The starting design is a 115-residue nanobody that meets its target, a thioredoxin-like fold domain-containing protein from Thermodesulfobacteriaceae, with both its CDR loops and its framework.

Target: MQRFVKVFGTGCLKCETLYENVKKAAQELGIEVFIEKVQDIKQMALFGVLKTPGLWIDGQLVSQGELLSVEDVKKLLSK

Starting nanobody: QVQLQESGGGLVQAGGSLRLSCAASGSISDNDIMTWYRQAPGKQREWVATMRGDDQKVYASSVEGRFTLSRDNAKNTVYLQMNSLKPEDTAVYYCNLATRYSAYWGQGTQVTVSS

Numbering runs sequentially along each chain and follows no antibody scheme. The nanobody's Ile33 in CDR1 and Thr50, Arg52, Gln56 and Val58 in CDR2 cover a helical stretch of the target containing Lys42, Gln43, Leu46 and Phe47. CDR3 lies along the target's Phe4, Trp56, Asp58 and Gln60, while framework Tyr37 hydrogen-bonds to the target's Lys6 and Glu36.

Every structure and binding effect here is a computational judgment drawn from a predicted interface, not a measurement. Mutations are always in the nanobody, and each variant is built on and compared with the best design so far, the template.

V58I+T99I+S102D+A103D underperforms the starting design in silico. Its placement on the target is uncertain, so the new contacts cannot be read. Ser102 and Ala103 in CDR3 both lie by the target's Asp58, where two added carboxylates could be repelled, though the other mutations may contribute.

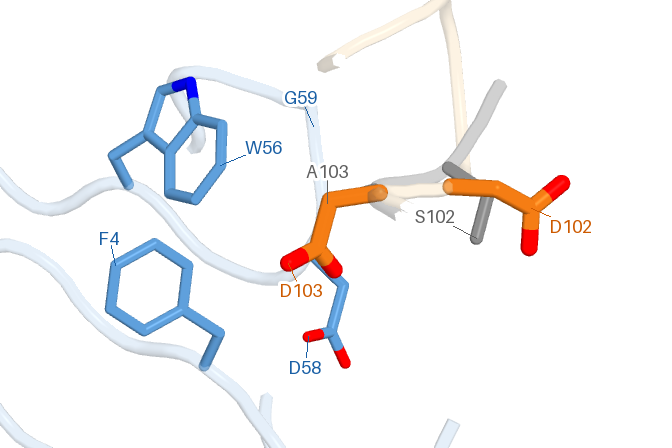
A103D and S102D near the target's Phe4, Trp56, Asp58 and Gly59, with old side chains gray, new ones orange and target residues blue. Only one of the repeated predictions is pictured each time, with dashes for its possible hydrogen bonds; only those that persist from model to model count as bonds in the text.

With A103V alone, predicted binding is much stronger. Alanine contacts only the target's Asp58, whereas valine also reaches Phe4 and Trp56. Its two extra methyl groups probably fill space against these aromatic rings and bury nonpolar surface. That appears to outweigh the loss of contacts from Asn96 and Trp105 to the target's Phe4 and Phe34, respectively. This variant becomes the template.

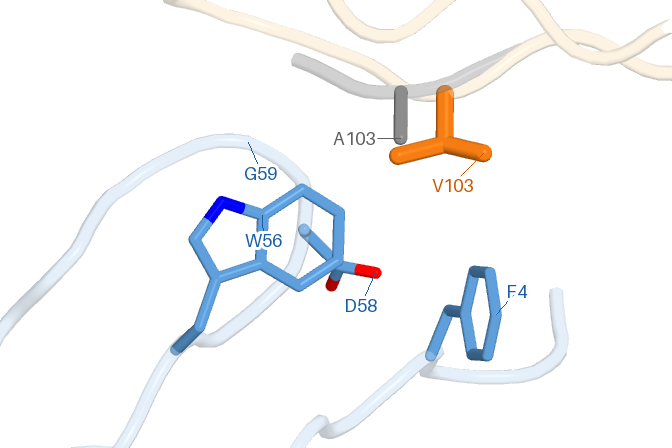
A103V beside the target's Phe4, Trp56, Asp58 and Gly59.

D54S+D55T+K57I+V103A underperforms by a wide margin in silico, and no reliable binding mode emerges. The three CDR2 residues have no lasting contact with the target in the template. The likeliest cause is the return to Ala103, which gives up valine's aromatic contacts.

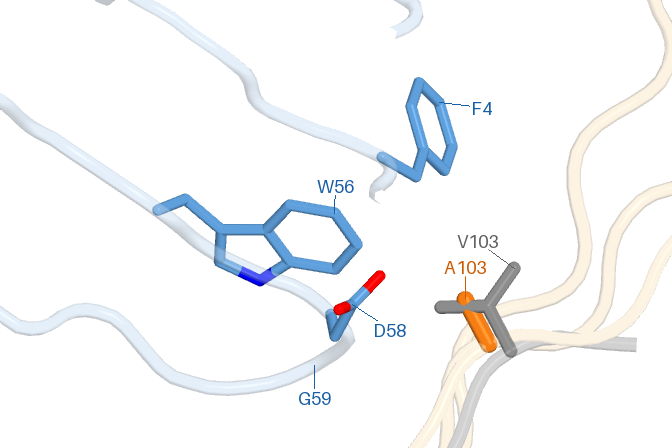
V103A with the target's Phe4, Trp56, Asp58 and Gly59.

Y59R leaves predicted binding about the same. Tyr59 in CDR2 only grazes the target's Lys42, and arginine finds no consistent partner, suggesting that this side chain contributes little. The template keeps tyrosine.

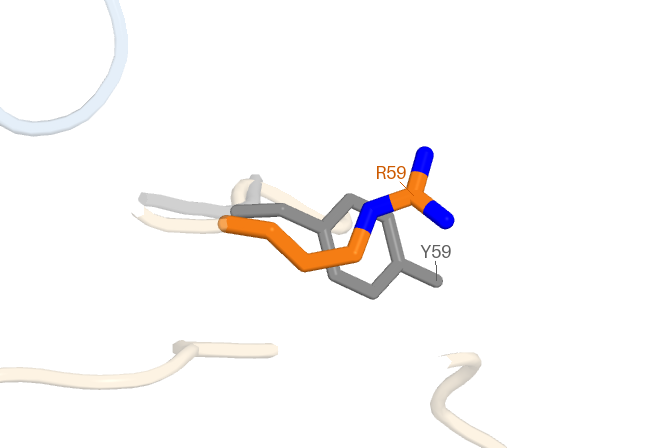
Y59R, with no target residue near enough to draw.

Predicted binding is far weaker for R52D+Y59W+T99L+S102R, whose complex cannot be modelled with confidence. Of the four original residues, only Arg52 is firmly engaged: it lies against the target's Leu46 and hydrogen-bonds to its backbone. Aspartate is shorter and cannot donate that bond, making it a plausible but unisolated cause.

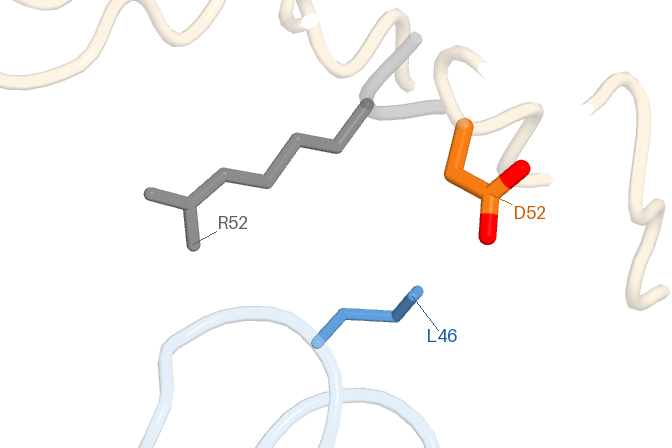
R52D next to the target's Leu46.

T50I+M51W+Q56L+R100Y underperforms in silico. Ile50 adds the target's Gln43 to its contact with Leu46, and Tyr100 keeps the backbone hydrogen bond to Gln60 while also resting against that residue. However, Trp51 points to no partner, and both Leu56 and Val58 loosen from the target's Leu46. The framework gains a contact through Tyr37 but loses two, Trp47 with the target's Asp40 and the Glu64 salt bridge with its Lys42. The bulkier CDR2 may sit less well on the helix.

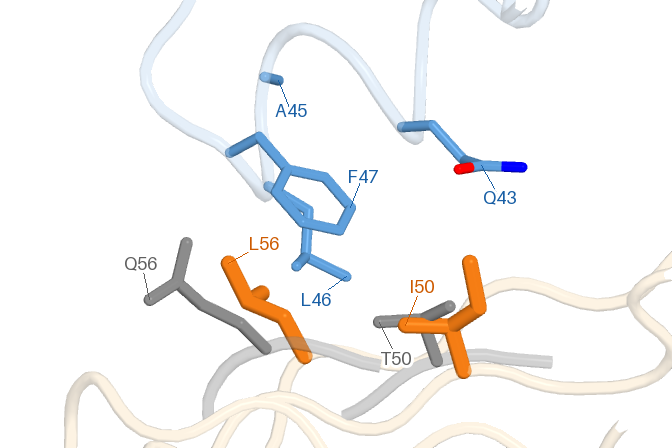
T50I and Q56L by the target's Gln43, Ala45, Leu46 and Phe47.

R52S by itself makes predicted binding much weaker, leaving no dependable pose. Serine is presumably too short either to cover the target's Leu46 or to reach its backbone. Because nothing else changes, this is direct evidence that the modelled interface relies on Arg52.

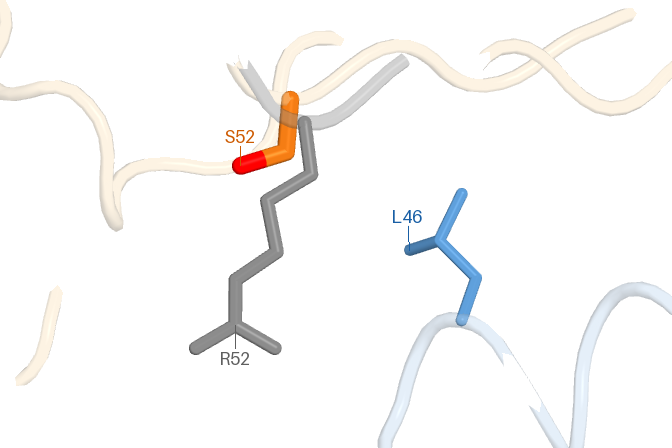
R52S laid onto the template's pose, near the target's Leu46.

T50E+Y59K+A98G+R100T also underperforms badly in silico, with no settled position on the target. Glutamate would put a charge where Thr50 meets the target's nonpolar Leu46, and glycine removes the methyl group that Ala98 sets against its Trp56. Either could be costly, but their effects cannot be separated.

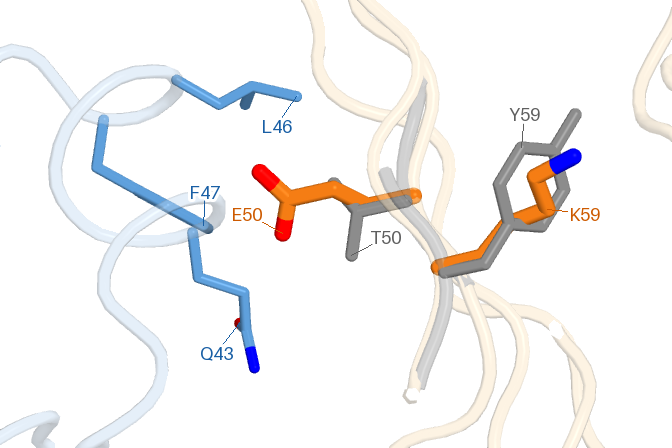
T50E and Y59K laid onto the template's pose, with the target's Gln43, Leu46 and Phe47.

For D55V+Q56G+Y101R+V103E, predicted binding is weaker. Glu103 still touches the target's Phe4 and forms a salt bridge with Lys6 and a hydrogen bond with Trp56, but gives up valine's close fit against Trp56 and Asp58. Val55 and Arg101 add nothing evident. Thr50 gains a hydrogen bond to the target's Gln43, while Gly56 and Ile33 slip from its Leu46 and the Glu64 salt bridge disappears. The new polar bonds apparently do not repay these losses.

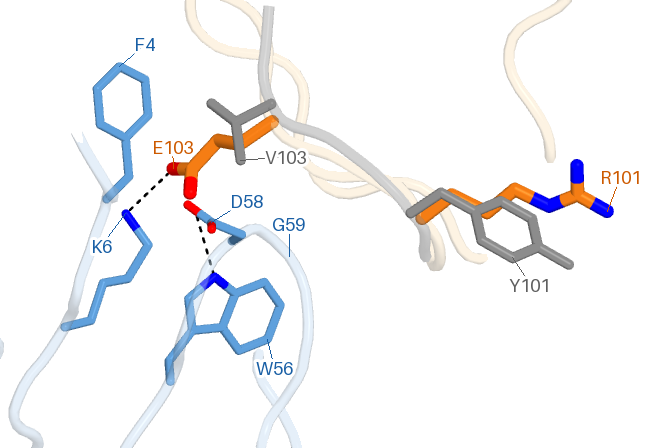
V103E and Y101R near the target's Phe4, Lys6, Trp56, Asp58 and Gly59.

I33Y+N96L+T99I+S102F gives far weaker predicted binding and no trustworthy structure of the complex. Ile33 fits against the target's Leu46 and Phe47, where a tyrosine ring may be too large. The three CDR3 mutations replace small or polar residues at light contacts with greasier ones, and could also disturb the fit.

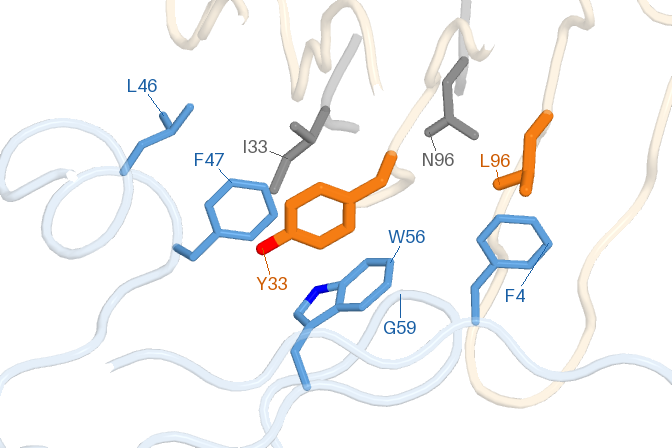
I33Y and N96L with the target's Phe4, Leu46, Phe47, Trp56 and Gly59.

D55T+Q56R+R100H+S102G outperforms the template in silico. His100 preserves the hydrogen bond to the target's Gln60, as expected for a bond made through the nanobody's backbone. Thr55 stays off the target, Arg56 only brushes its Leu46, and Gly102 remains marginal to its Asp58. The contacts do not explain the gain, and all four mutations pass into the template together.

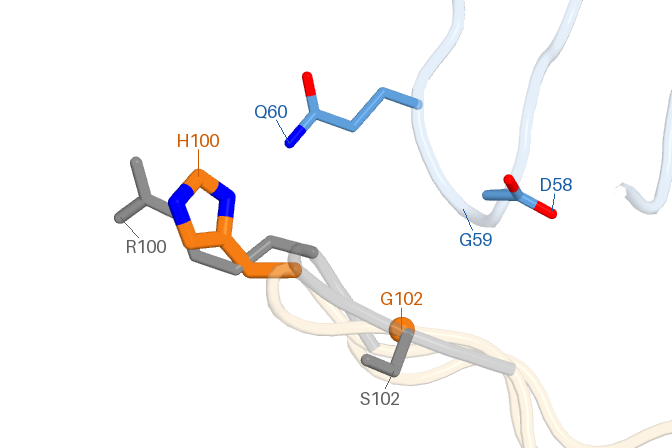
R100H and S102G along the target's Asp58, Gly59 and Gln60.

Predicted binding is stronger with S29A+N31V+M34V+G102R. Arg102 forms a backbone-to-backbone hydrogen bond with the target's Asp58, which glycine merely skims. The three CDR1 residues make no lasting target contact but may reshape their loop, since Ile33 trades the target's Leu46 for Trp56. Val58 also leaves Leu46, while Tyr59 gains a backbone hydrogen bond to the target's Lys42 and Trp105 regains its Phe34. No single mutation can take the credit, and the set is carried forward.

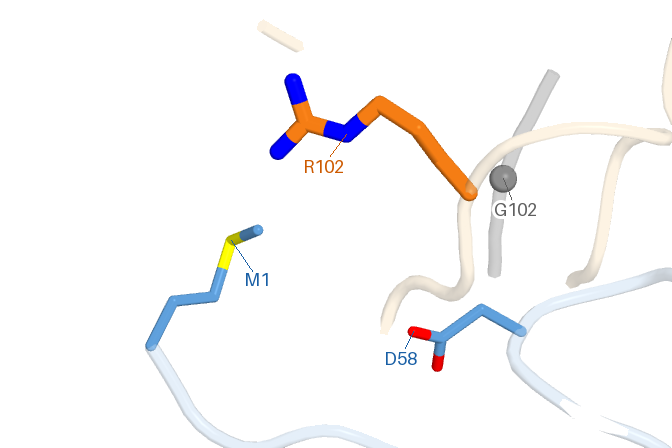
G102R near the target's Met1 and Asp58.

Y59F performs about as well as the template in silico and is not kept. The backbone hydrogen bond to the target's Lys42 survives, so the tyrosine hydroxyl appears dispensable.

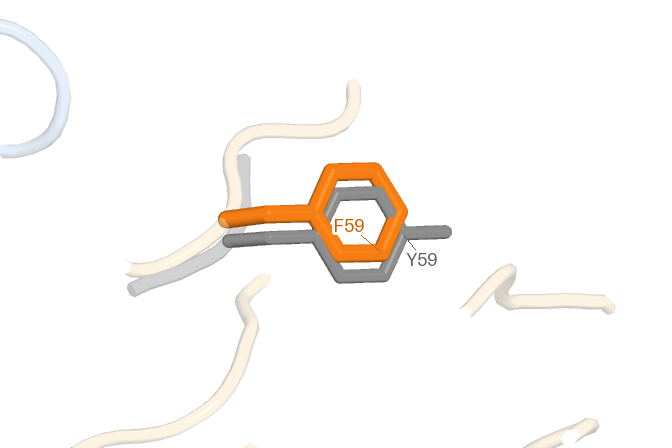
Y59F, with no target residue close enough to be shown.

R52T+Y101H+R102Y+V103W leads to much weaker predicted binding, and the nanobody has no clear docking position. Threonine, like serine, probably cannot replace the reach of Arg52 to the target's Leu46. Tryptophan may also overfill the space Val103 occupies by the target's Phe4 and Trp56, although losing Arg52 could be enough on its own.

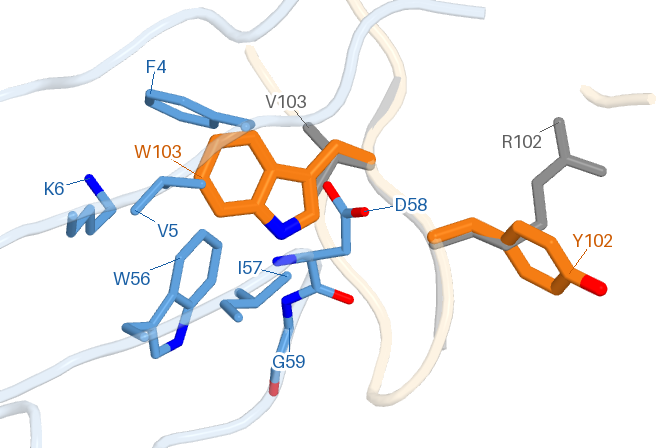
V103W and R102Y laid onto the template's pose, by the target's Phe4, Val5, Lys6 and Trp56 through Gly59.

T50A+Y59W+A98L+Y101R falls far below the template in silico. Ala50 loses most of threonine's contact with the target's Leu46 and Phe47. Leu98 now reaches the target's Phe47 as well as Trp56, but Ile33 loses Trp56 and His100 loses its bond to Gln60, suggesting that leucine crowds its neighbors. Trp59 keeps its backbone bond and Arg101 stays peripheral. A new hydrogen bond from Arg56 to the backbone of the target's Ala45 does not make up the difference.

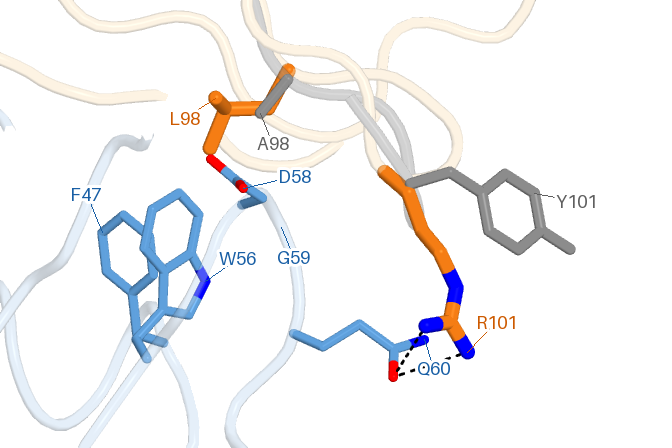
A98L and Y101R with the target's Phe47, Trp56, Asp58, Gly59 and Gln60.

With I33F+Y59H+Y101M+R102A, predicted binding is much weaker. Phe33 retains the target's Phe47 but not Trp56, and Met101 remains at the fringe. His59 and Ala102 lose the backbone hydrogen bonds to the target's Lys42 and Asp58, respectively. Since any of these residues has the backbone needed for such bonds, their loss hints at a shift in how the loops sit.

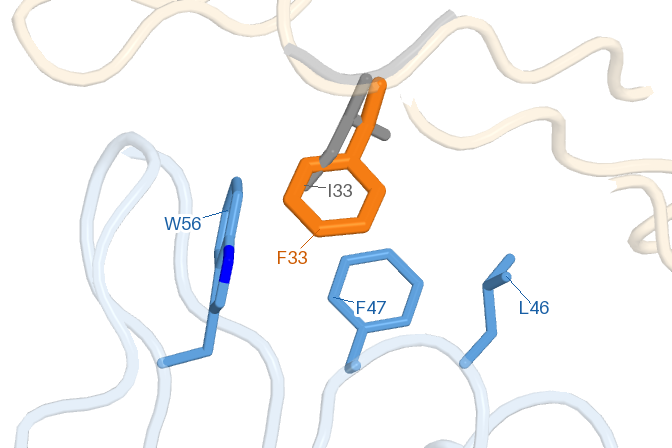
I33F beside the target's Leu46, Phe47 and Trp56.

The best design overall is the template carrying S29A+N31V+M34V+D55T+Q56R+R100H+S102R+A103V. Its predicted binding is far stronger than that of the starting design, and its interface is modelled with moderate confidence.

Final nanobody: QVQLQESGGGLVQAGGSLRLSCAASGSIADVDIVTWYRQAPGKQREWVATMRGDTRKVYASSVEGRFTLSRDNAKNTVYLQMNSLKPEDTAVYYCNLATHYRVYWGQGTQVTVSS

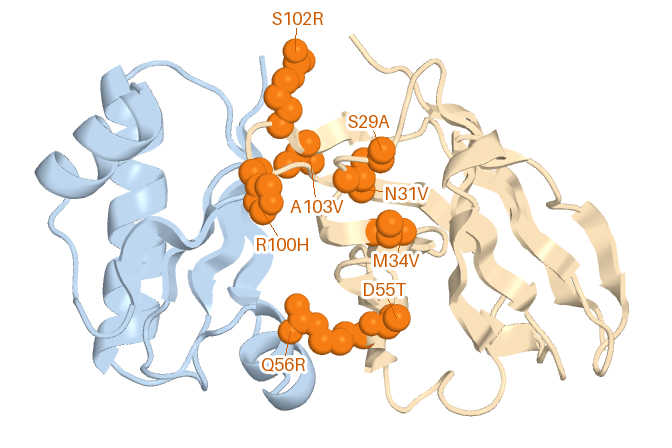
The whole final complex, with the target pale blue, the nanobody pale orange and side chains that differ from the start as orange spheres.

The predictions favor a binder that covers two nonpolar patches on this target with well-sized side chains. The clearest preferences are valine at nanobody position 103, against the target's Phe4 and Trp56, and arginine at 52, lying along the target's Leu46 and bonding to its backbone. Ile33, Thr50 and Ala98 supply compact contacts to the target's Leu46, Phe47 and Trp56 between them, though they were only changed alongside other residues.

Around this core, the favored design makes backbone hydrogen bonds from positions 59, 100 and 102 to the target's Lys42, Gln60 and Asp58, with some freedom of side chain at 59 and 100. Its framework adds Tyr37 bonding to the target's Lys6 and Glu36, Glu64 pairing with Lys42, and Trp47 and Trp105 as broad contact surfaces, none of them tested by mutation. The predictions argue most firmly against shortening Arg52 or shrinking Val103. More tentatively, they disfavor acidic residues at 50 and 103, and bulkier ones at 33, 98 and 103.